The target is nicotinamide N-methyltransferase from Hyloidea.

Target sequence: MDSCLKLHYPSHEINTRMLLQDYFSQHVPYSIFKESTINMMRCCYKVFSSGLVTGDTLIDISLGPIIVHLLSVGEFFKEISILKFNDAPIKELELWKNKDPEAFDWTHTLKLFMELKGISRDGWQDAEEMLRGKVKHIVKCDFSKTNPTQPFALPRADCVTCMWGLEMISRDHEEFRATLRKISNLIRLGGHLLIYADINATYFKVGEDKYHLLNLDDDFLRKTLIDAGFAIVQYENLEREACTDRLDHEQKAFVVARKVMET

Starting nanobody (VHH), numbered sequentially along the chain: EVQLVESGGGVVQPGGSLRLSCAASGSIEGLDRMAWYRQAPGKQRELVALINSDGSTRSADSVKGRFTISRVNAKDTVYLQMNSLRPEDTALYYCYMRNEEGFDETDYWGQGTLVTVSS

The two are predicted to dock like this:
């Protein structure tokens, strides 16, 4: 049964509100929330707050309409461009950016971000407004095209973040390599790529829908990054926290890579 | 200072059963995870089973259907029921507990209890 009905993103759209409720709501089991929110937020904040990665411009190419990792980005970057593979996550992000009452409620996540910074939770509204002010573009992308964001042209950024997405949109390892090379072209020489990805996974579920994930192992991810012109600055494996059959990853990886070579 | 105290290890024949238990020596506020790990001679430590505060569990494939983890939150105690034991289950078994609240995380490890499965 499970092997017969895997959907392929972006060809099959994801219910974005259900994605947020299944993985990012304060009401999900903590083992899921730790991976979706706590670990990713901590990893991102440490990288930017330590000065390991700096810059003015950032392009985010991540799963769905999430802002978890972007809370740290908004603290340290001037301009954020968000790329999505389908319209539904764009619509959800526009609700959030425009303060629509139907937008997903990020309050719990924002309060945790304030706690991470060692500050009382009182400043969370200001943090959200600062991030909204930094998001300059929310655009659709398609890596099958020569210019993935056409007709919109993005200049190369100082940093790209990919928090889940690459293994989701790649049907096989060759497509993953090709997409990674195109992402490298979005980064200036000396700029950085941050990846948060599932290792040794084959699927994830949103509601009753089961989506294909390209199986990545650590060796493949490392080699592919090097072949795409990156030097690995940090490679961190994170123990699987999730206790659910909605996911089948063995661990997650958080990777910081610097573009050292044009390819 | 909180310590984890394991008990229930020993020597058992193949096919036999053992029940490991582990209790914290004091109260640990906010325990979100309890687990058992094991380390066989010459091998890396590996997860055997874990249980979260909401009762959800995960086990290594090698022990599924044979080992059952459980916990008693009021006593800060975790158990591992080991059935149908095999020689390859021979290892030092470590109790693990985790206190995690937001971004504050503290890991507690026991000293280990030896399980030997031999005829």
């Amino acid at each position: 049964m499970d092997s017969c009905l895997k959907l392929h993103y972006p060809s099959h759209e994801i219910n974005t509100r259900m994605l947020l409720q299944d993985y990012f709501s304060q009401h999900v089991p903590y083992s899921i929330f730790k991976e979706s929110t706590i670990n990713m937020m901590r990893c991102c904040y440490k990288v930017f707050s330590s000065g390991l990665v700096t810059g003015d411009t950032l392009i985010d190419i991540s799963l769905g309409p999430i802002i978890v990792h972007l809370l740290s980005v908004g603290e340290f970057f001037k301009e954020i461009s968000i790329l999505k593979f389908n319209d539904a996550p764009i619509k959800e992000l526009e609700l959030w950016k425009n303060k629509d009452p139907e937008a997903f409620d990020w309050t719990h996540t924002l309060k945790l971000f304030m706690e991470l910074k060692g500050i009382s939770r009182d400043g969370w509204q200001d943090a959200e407004e600062m991030l909204r002010g930094k998001v300059k573009h929310i655009v659709k992308c398609d890596f099958s095209k020569t210019n993935p964001t056409q007709p919109f042209a993005l200049p190369r950024a100082d940093c790209v973040t990919c928090m889940w997405g690459l293994e989701m949109i790649s049907r096989d390892h060759e497509e993953f390599r090709a997409t990674l090379r195109k992402i490298s072209n979005l980064i200036r020489l000396g700029g950085h790529l941050l990846i948060y990805a599932d290792i040794n996974a084959t699927y994830f579920k949103v509601g009753e829908d089961k989506y294909h994930l390209l199986n990545l192992d650590d060796d493949f991810l490392r080699k592919t990054l090097i072949d795409a012109g990156f030097a690995i600055v940090q490679y961190e494996n994170l123990e699987r926290e999730a206790c659910t059959d909605r996911l089948d990853h063995e661990q997650k990886a958080f990777v910081v890579a610097r573009k050292v070579m044009e390819t | 200072e909180v310590q984890l105290v394991e008990s229930g290890g020993g020597v058992v024949q193949p096919g036999g059963s053992l029940r490991l238990s582990c209790a914290a020596s004091g109260s640990i506020e906010g325990l979100d995870r309890m687990a058992w790990y094991r380390q066989a001679p010459g091998k890396q430590r590996e997860l055997v089973a874990l249980i979260n505060s909401d009762g959800s569990t995960r086990s290594a494939d090698s022990v599924k259907g044979r080992f059952t983890i459980s916990r008693v939150n009021a006593k800060d105690t975790v158990y591992l029921q080991m059935n149908s034991l095999r020689p390859e289950d021979t290892a030092l078994y470590y109790c693990y507990m985790r206190n995690e609240e937001g971004f504050d995380e503290t890991d507690y490890w026991g000293q280990g209890t030896l399980v030997t499965v031999s005829s």

All structures here are computer models, and whether a mutation strengthens, weakens or maintains binding is likewise a prediction, not a measurement.

## Round 1: R33L

R33L, in the nanobody's CDR1, is predicted to diminish binding. It trades a long, positively charged side chain for a shorter hydrophobic one. Neither the starting design nor the mutant settles into a reliable position on the target, so no contact can account for the difference.

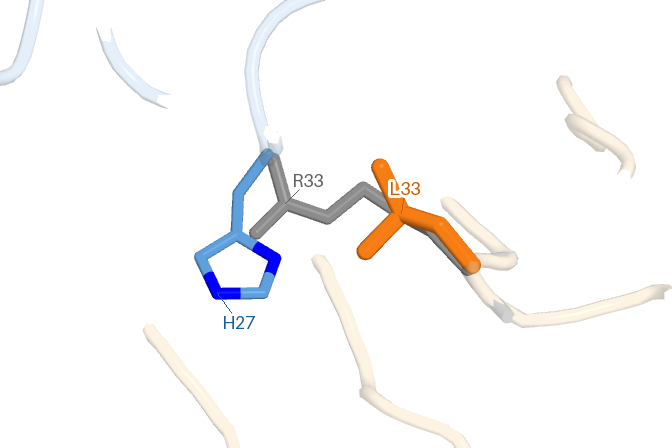
R33L near target His27, with the old binder laid onto the new pose, the old side chain in gray, the new one in orange and target residues in blue. Only one of the repeated predictions is pictured each time, with dashes for its possible hydrogen bonds; only those that persist from model to model count as bonds in the text.

## Round 2: R33H

With R33H, predicted binding is reduced. Histidine keeps some hydrogen-bonding ability at this CDR1 position but has less reach and is mostly uncharged. The binder's placement remains uncertain, and the starting design stays.

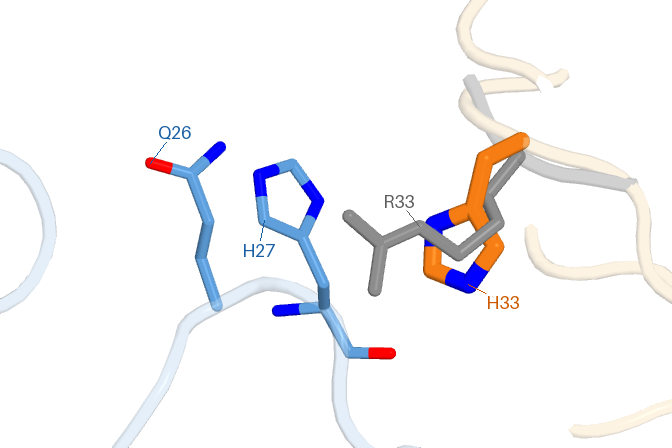
R33H near target Gln26 and His27, with the old binder laid onto the new pose.

## Round 3: R33K

The predicted effect of R33K is negative. Lysine preserves the charge of the binder's Arg33, so charge alone does not seem to explain arginine's advantage in the starting design. There is again no dependable model of the complex to consult.

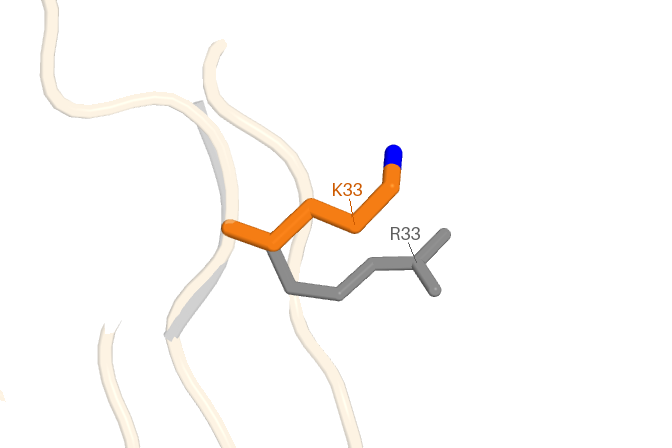
R33K, with the old binder laid onto the new pose and no target residue close enough to draw.

## Round 4: L50D+R98E+F103H

L50D+R98E+F103H is predicted to diminish binding. It puts a negative charge in place of a CDR2 leucine, reverses a charge in CDR3 and makes a CDR3 aromatic ring more polar. With simultaneous mutations and no trustworthy pose, the loss cannot be assigned to any one of them.

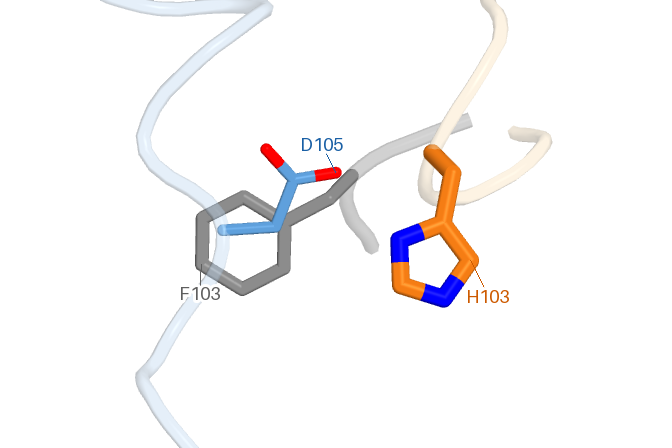
F103H near target Asp105, with the old binder laid onto the new pose.

## Round 5: T57S

T57S leaves predicted binding essentially unchanged. This CDR2 mutation removes a methyl group and keeps the hydroxyl. The binding position is still unresolved, and the starting design remains the best design so far.

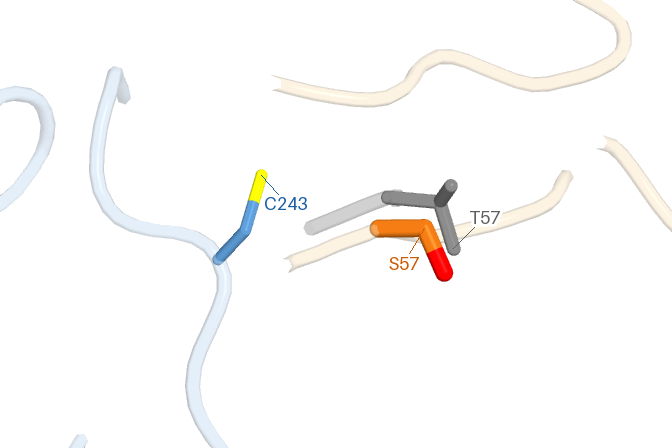
T57S with target Cys243.

## Round 6: E100Q

E100Q is predicted to boost binding greatly. The nanobody now takes up a well-defined position, with Gln100 in CDR3 hydrogen bonding to Lys34 on a target helix.

Glutamine is about the size of glutamate, but it is neutral and can both donate and accept hydrogen bonds. The new bond alone does not explain the gain, since glutamate could also pair with lysine. One possibility is that this acidic loop sits better with less negative charge. E100Q is carried forward.

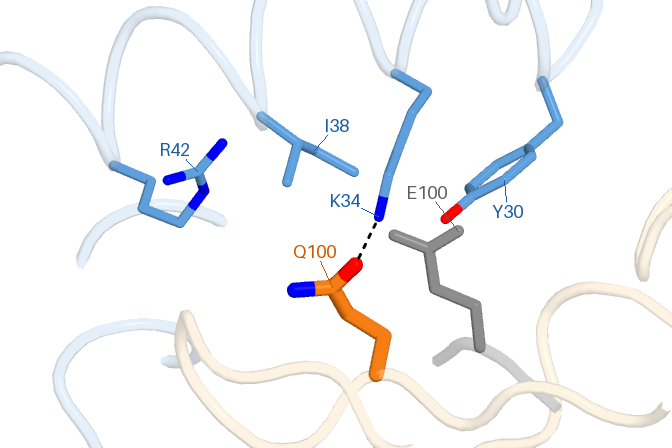
E100Q with target Tyr30, Lys34, Ile38 and Arg42.

## Round 7: D54E+S56D+E105Q

With D54E+S56D+E105Q, predicted binding is improved. In CDR2, Glu54 does what Asp54 did, lying against target Tyr30 and hydrogen bonding to its backbone. Binder Asp56 rests on target Cys243, whereas serine had no lasting contact.

In CDR3, Glu105 formed a salt bridge with target Lys34 but also sat near the like-charged Glu241. Gln105 hydrogen bonds to Lys34 and packs against Arg42, plausibly keeping a useful interaction while removing a repulsion.

Elsewhere, binder Arg33 and Tyr37 gain a salt bridge and a hydrogen bond, respectively, to target Glu239. Arg33 also shifts its backbone hydrogen bond from target Glu241 to Arg240. No single mutation can take the credit, and all three are kept.

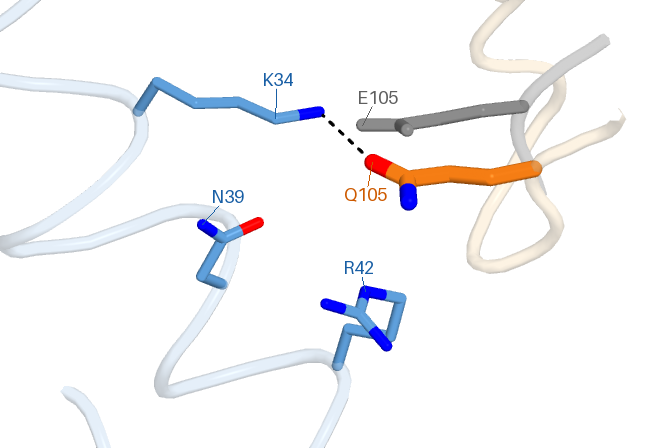
E105Q with target Lys34, Asn39 and Arg42.

## Round 8: N52T+G102K+F103L

The predicted effect of N52T+G102K+F103L is strongly negative, and the binder loses its defined position. Beforehand, Asn52 in CDR2 only grazes target Tyr30 and Ser31, and Gly102 in CDR3 just brushes Leu116. Binder Phe103, by contrast, nestles among target Met41, Arg42, Tyr45, Phe113, Leu116 and Lys117, with a main-chain hydrogen bond to Leu116.

Leucine may fill this largely hydrophobic site less well than a broad aromatic ring. However, lysine at 102 also adds bulk and charge near a basic surface, and threonine alters CDR2, so the cause is not isolated.

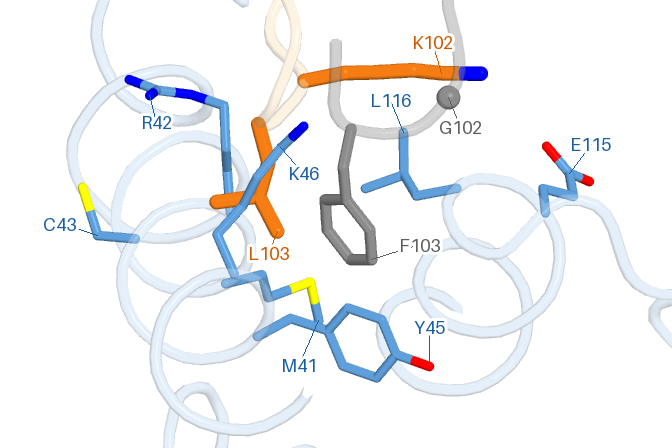
F103L and G102K near target Met41, Arg42, Tyr45 and Leu116, with the variant laid onto the earlier design's pose.

## Round 9: D32Y+L50V+E54F

D32Y+L50V+E54F is predicted to diminish binding sharply, and the model no longer places the nanobody reliably. In the best design so far, Asp32 in CDR1 forms a salt bridge with target Lys34, and it both packs and hydrogen bonds with Tyr30. In CDR2, Glu54 also engages Tyr30, while Leu50 lightly touches target Arg240 and Cys243.

Tyrosine cannot make the salt bridge, and phenylalanine has no side-chain hydrogen-bonding group. Crowding bulky rings into this polar patch is a plausible cause, though the smaller valine may contribute too.

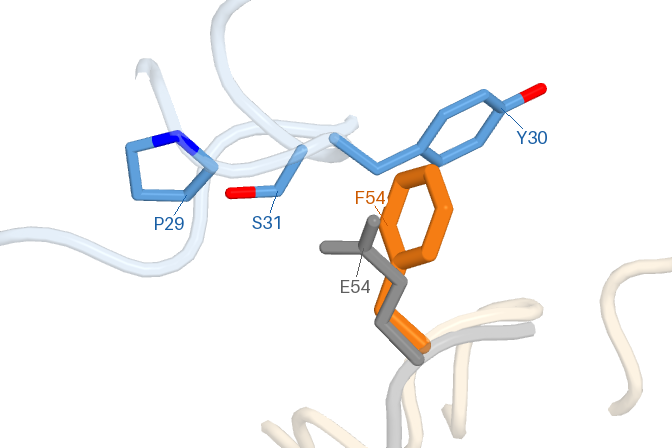
E54F near target Pro29, Tyr30 and Ser31, with the variant laid onto the earlier design's pose.

## Round 10: R33L

R33L, made this time on the design from round 7, is predicted to boost binding. Binder Arg33 had salt bridges to target Glu239 and Glu241 and a hydrogen bond to the Arg240 backbone. Leu33 simply packs against Glu241.

Its neighbors adjust: framework Leu47 now lies against target Glu239, while Leu50 packs against Glu241 and Asn52 hydrogen bonds to it. Binder Asp32 lets go of target Tyr30, and Glu54 loses its hydrogen bond to that residue's backbone.

Exposed salt bridges often yield little because charged groups must shed water to form them, and the shorter leucine may allow a closer fit. The same mutation was unfavorable in round 1, so its benefit appears to depend on the mutations acquired since. It joins the best design so far.

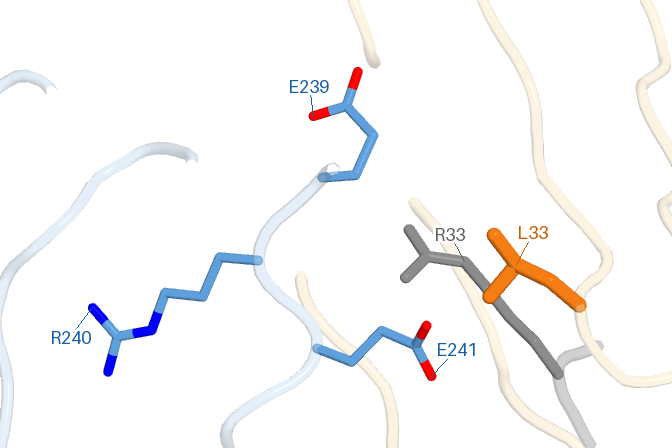
R33L with target Glu239, Arg240 and Glu241.

## Round 11: I28L+N99T+E101V

Predicted binding is about the same with I28L+N99T+E101V. Binder position 28 in CDR1 and positions 99 and 101 in CDR3 have no persistent contact with the target, before or after. That probably explains why even the loss of a charge passes unnoticed. The mutations are not kept.

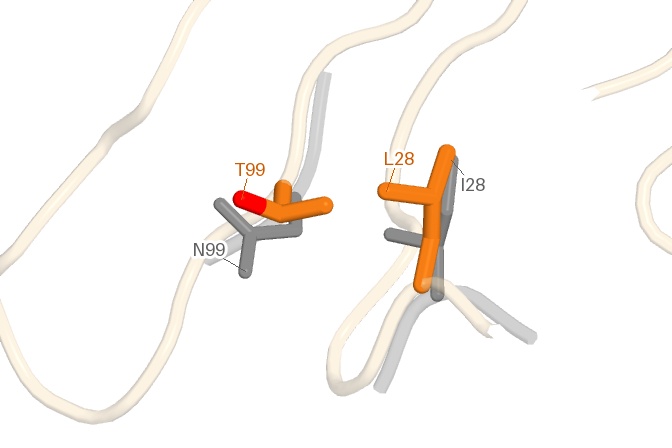
I28L and N99T, with no target residue close enough to draw.

## Round 12: N99T

N99T alone has a neutral predicted effect. Neither asparagine nor threonine engages the target steadily, which suggests that this CDR3 mutation was not masking a gain in the previous round. Asn99 stays.

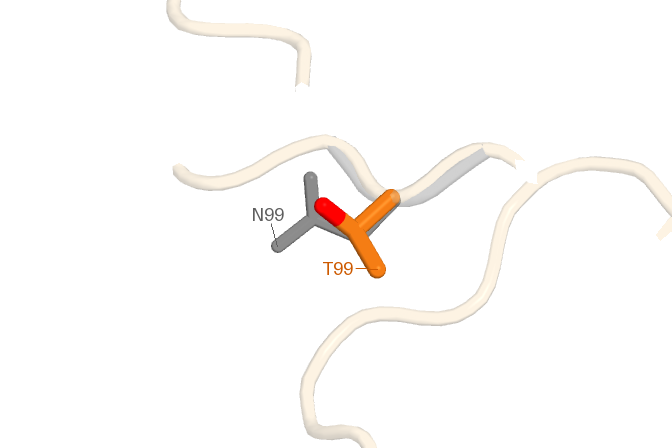
N99T, with no target residue close enough to draw.

## Round 13: D56S

D56S, which restores the original CDR2 residue, is predicted to diminish binding. By now binder Asp56 only skims target Ser31, and serine makes no stable contact. The hydrogen bond from binder Asn52 to target Glu241 also disappears, so aspartate may help indirectly by positioning the loop. Asp56 is retained.

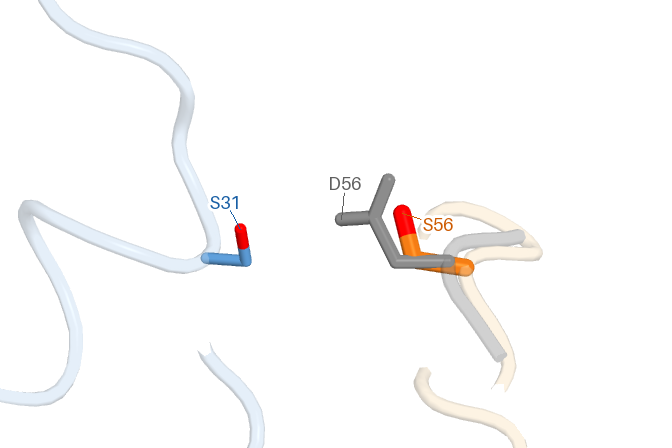
D56S with target Ser31.

## Round 14: L50G

With L50G, predicted binding is greatly reduced. Binder Leu50 packs against target Glu241, and without that side chain the complex has no dependable pose. Glycine probably leaves a gap and loosens the start of CDR2. The aspartate and valine tried here earlier also belonged to poorer designs, although other mutations accompanied them.

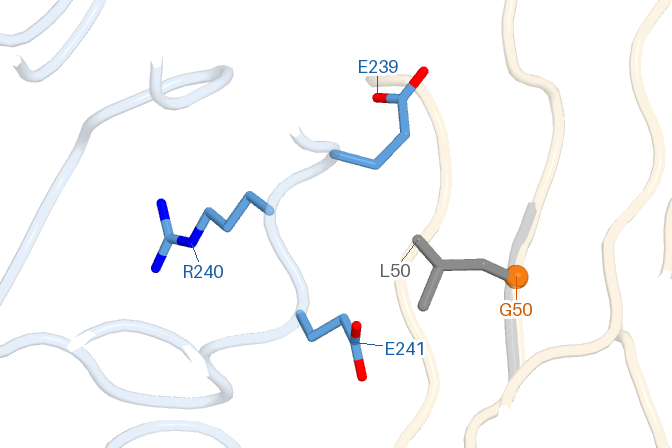
L50G near target Glu239, Arg240 and Glu241, with the variant laid onto the earlier design's pose.

## Round 15: G30N

G30N leaves predicted binding effectively unchanged. Neither glycine nor asparagine at this CDR1 position holds a contact with the target. Binder Tyr37 stops packing against target Glu239, at no evident cost. The mutation is not adopted.

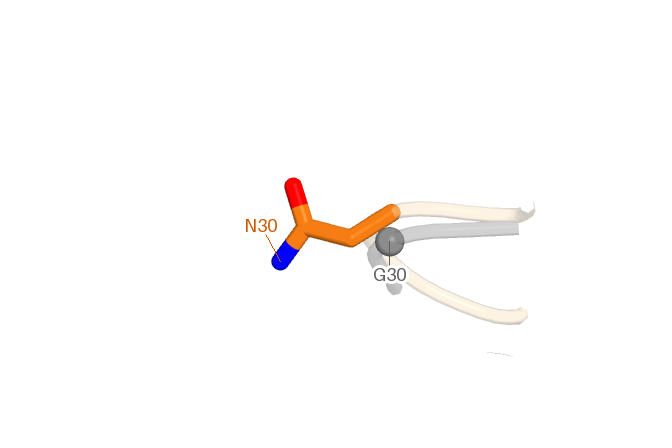
G30N, with no target residue close enough to draw.

## Round 16: M34S

The predicted effect of M34S is neutral. Binder residue 34, in CDR1, has no sustained target contact as methionine or as serine. Binder Leu50 picks up packing against target Glu239 without a clear benefit, and Met34 stays.

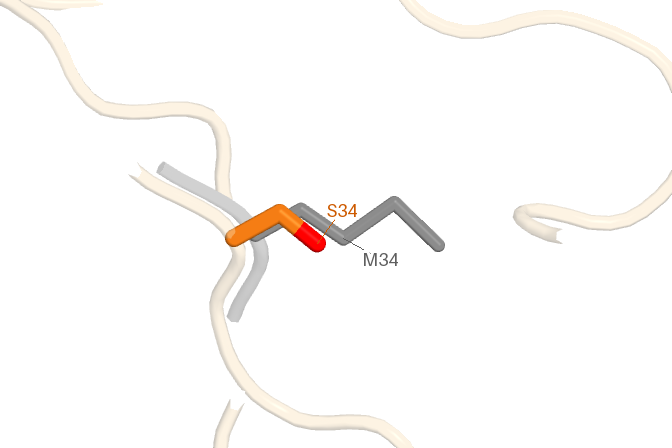
M34S, with no target residue close enough to draw.

## The resulting design

The best design overall comes from round 10 and carries R33L+D54E+S56D+E100Q+E105Q. Its predicted binding is far better than that of the starting nanobody, and its interface is modelled with confidence.

Final sequence: EVQLVESGGGVVQPGGSLRLSCAASGSIEGLDLMAWYRQAPGKQRELVALINSEGDTRSADSVKGRFTISRVNAKDTVYLQMNSLRPEDTALYYCYMRNQEGFDQTDYWGQGTLVTVSS

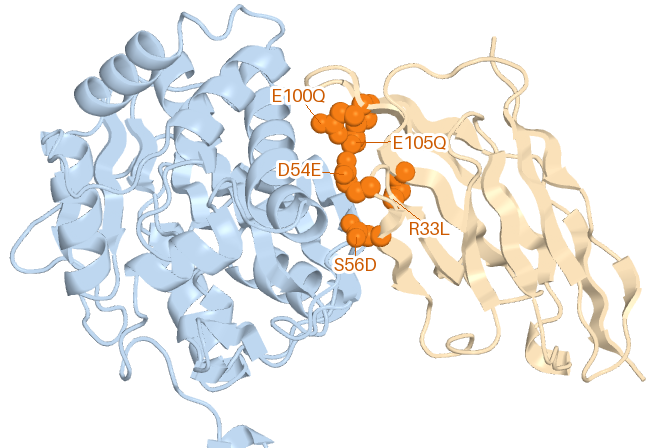
The whole final complex, with the target in pale blue, the binder in pale orange and side chains that differ from the start as orange spheres.

## What the predictions favor

On the target's helices, the predictions favor a large hydrophobic ring at binder position 103, among target Met41, Tyr45, Phe113 and Leu116. Around it, binder Asp32 and Asp104 form salt bridges with target Lys34 and Lys46, and Glu54 rests against Tyr30. Neutral glutamine is preferred at binder position 100, although it holds no steady contact in the final model. Glutamine also suits position 105, where it ends up hydrogen bonding to target Arg42.

Along target Glu239 to Glu241, the models favor close packing ringed by polar partners. Binder leucines at 33, 47 and 50 supply packing, Tyr37 and Asn52 supply hydrogen bonds, and Asp56 appears to support the arrangement. Binder Arg58 and Arg98 pair with Glu239 and Glu241, despite lying near the target's positive Arg240 and Lys34, respectively.

The predictions argue against removing the side chain at binder position 50 or returning 56 to serine. Less certainly, since these mutations came in groups, they disfavor replacing Phe103 or putting aromatic rings at 32 and 54. The substitutions tried at 28, 30, 34, 99 and 101 offer little. Position 33 needs to be judged in context, with leucine favored only once the surrounding interface is established.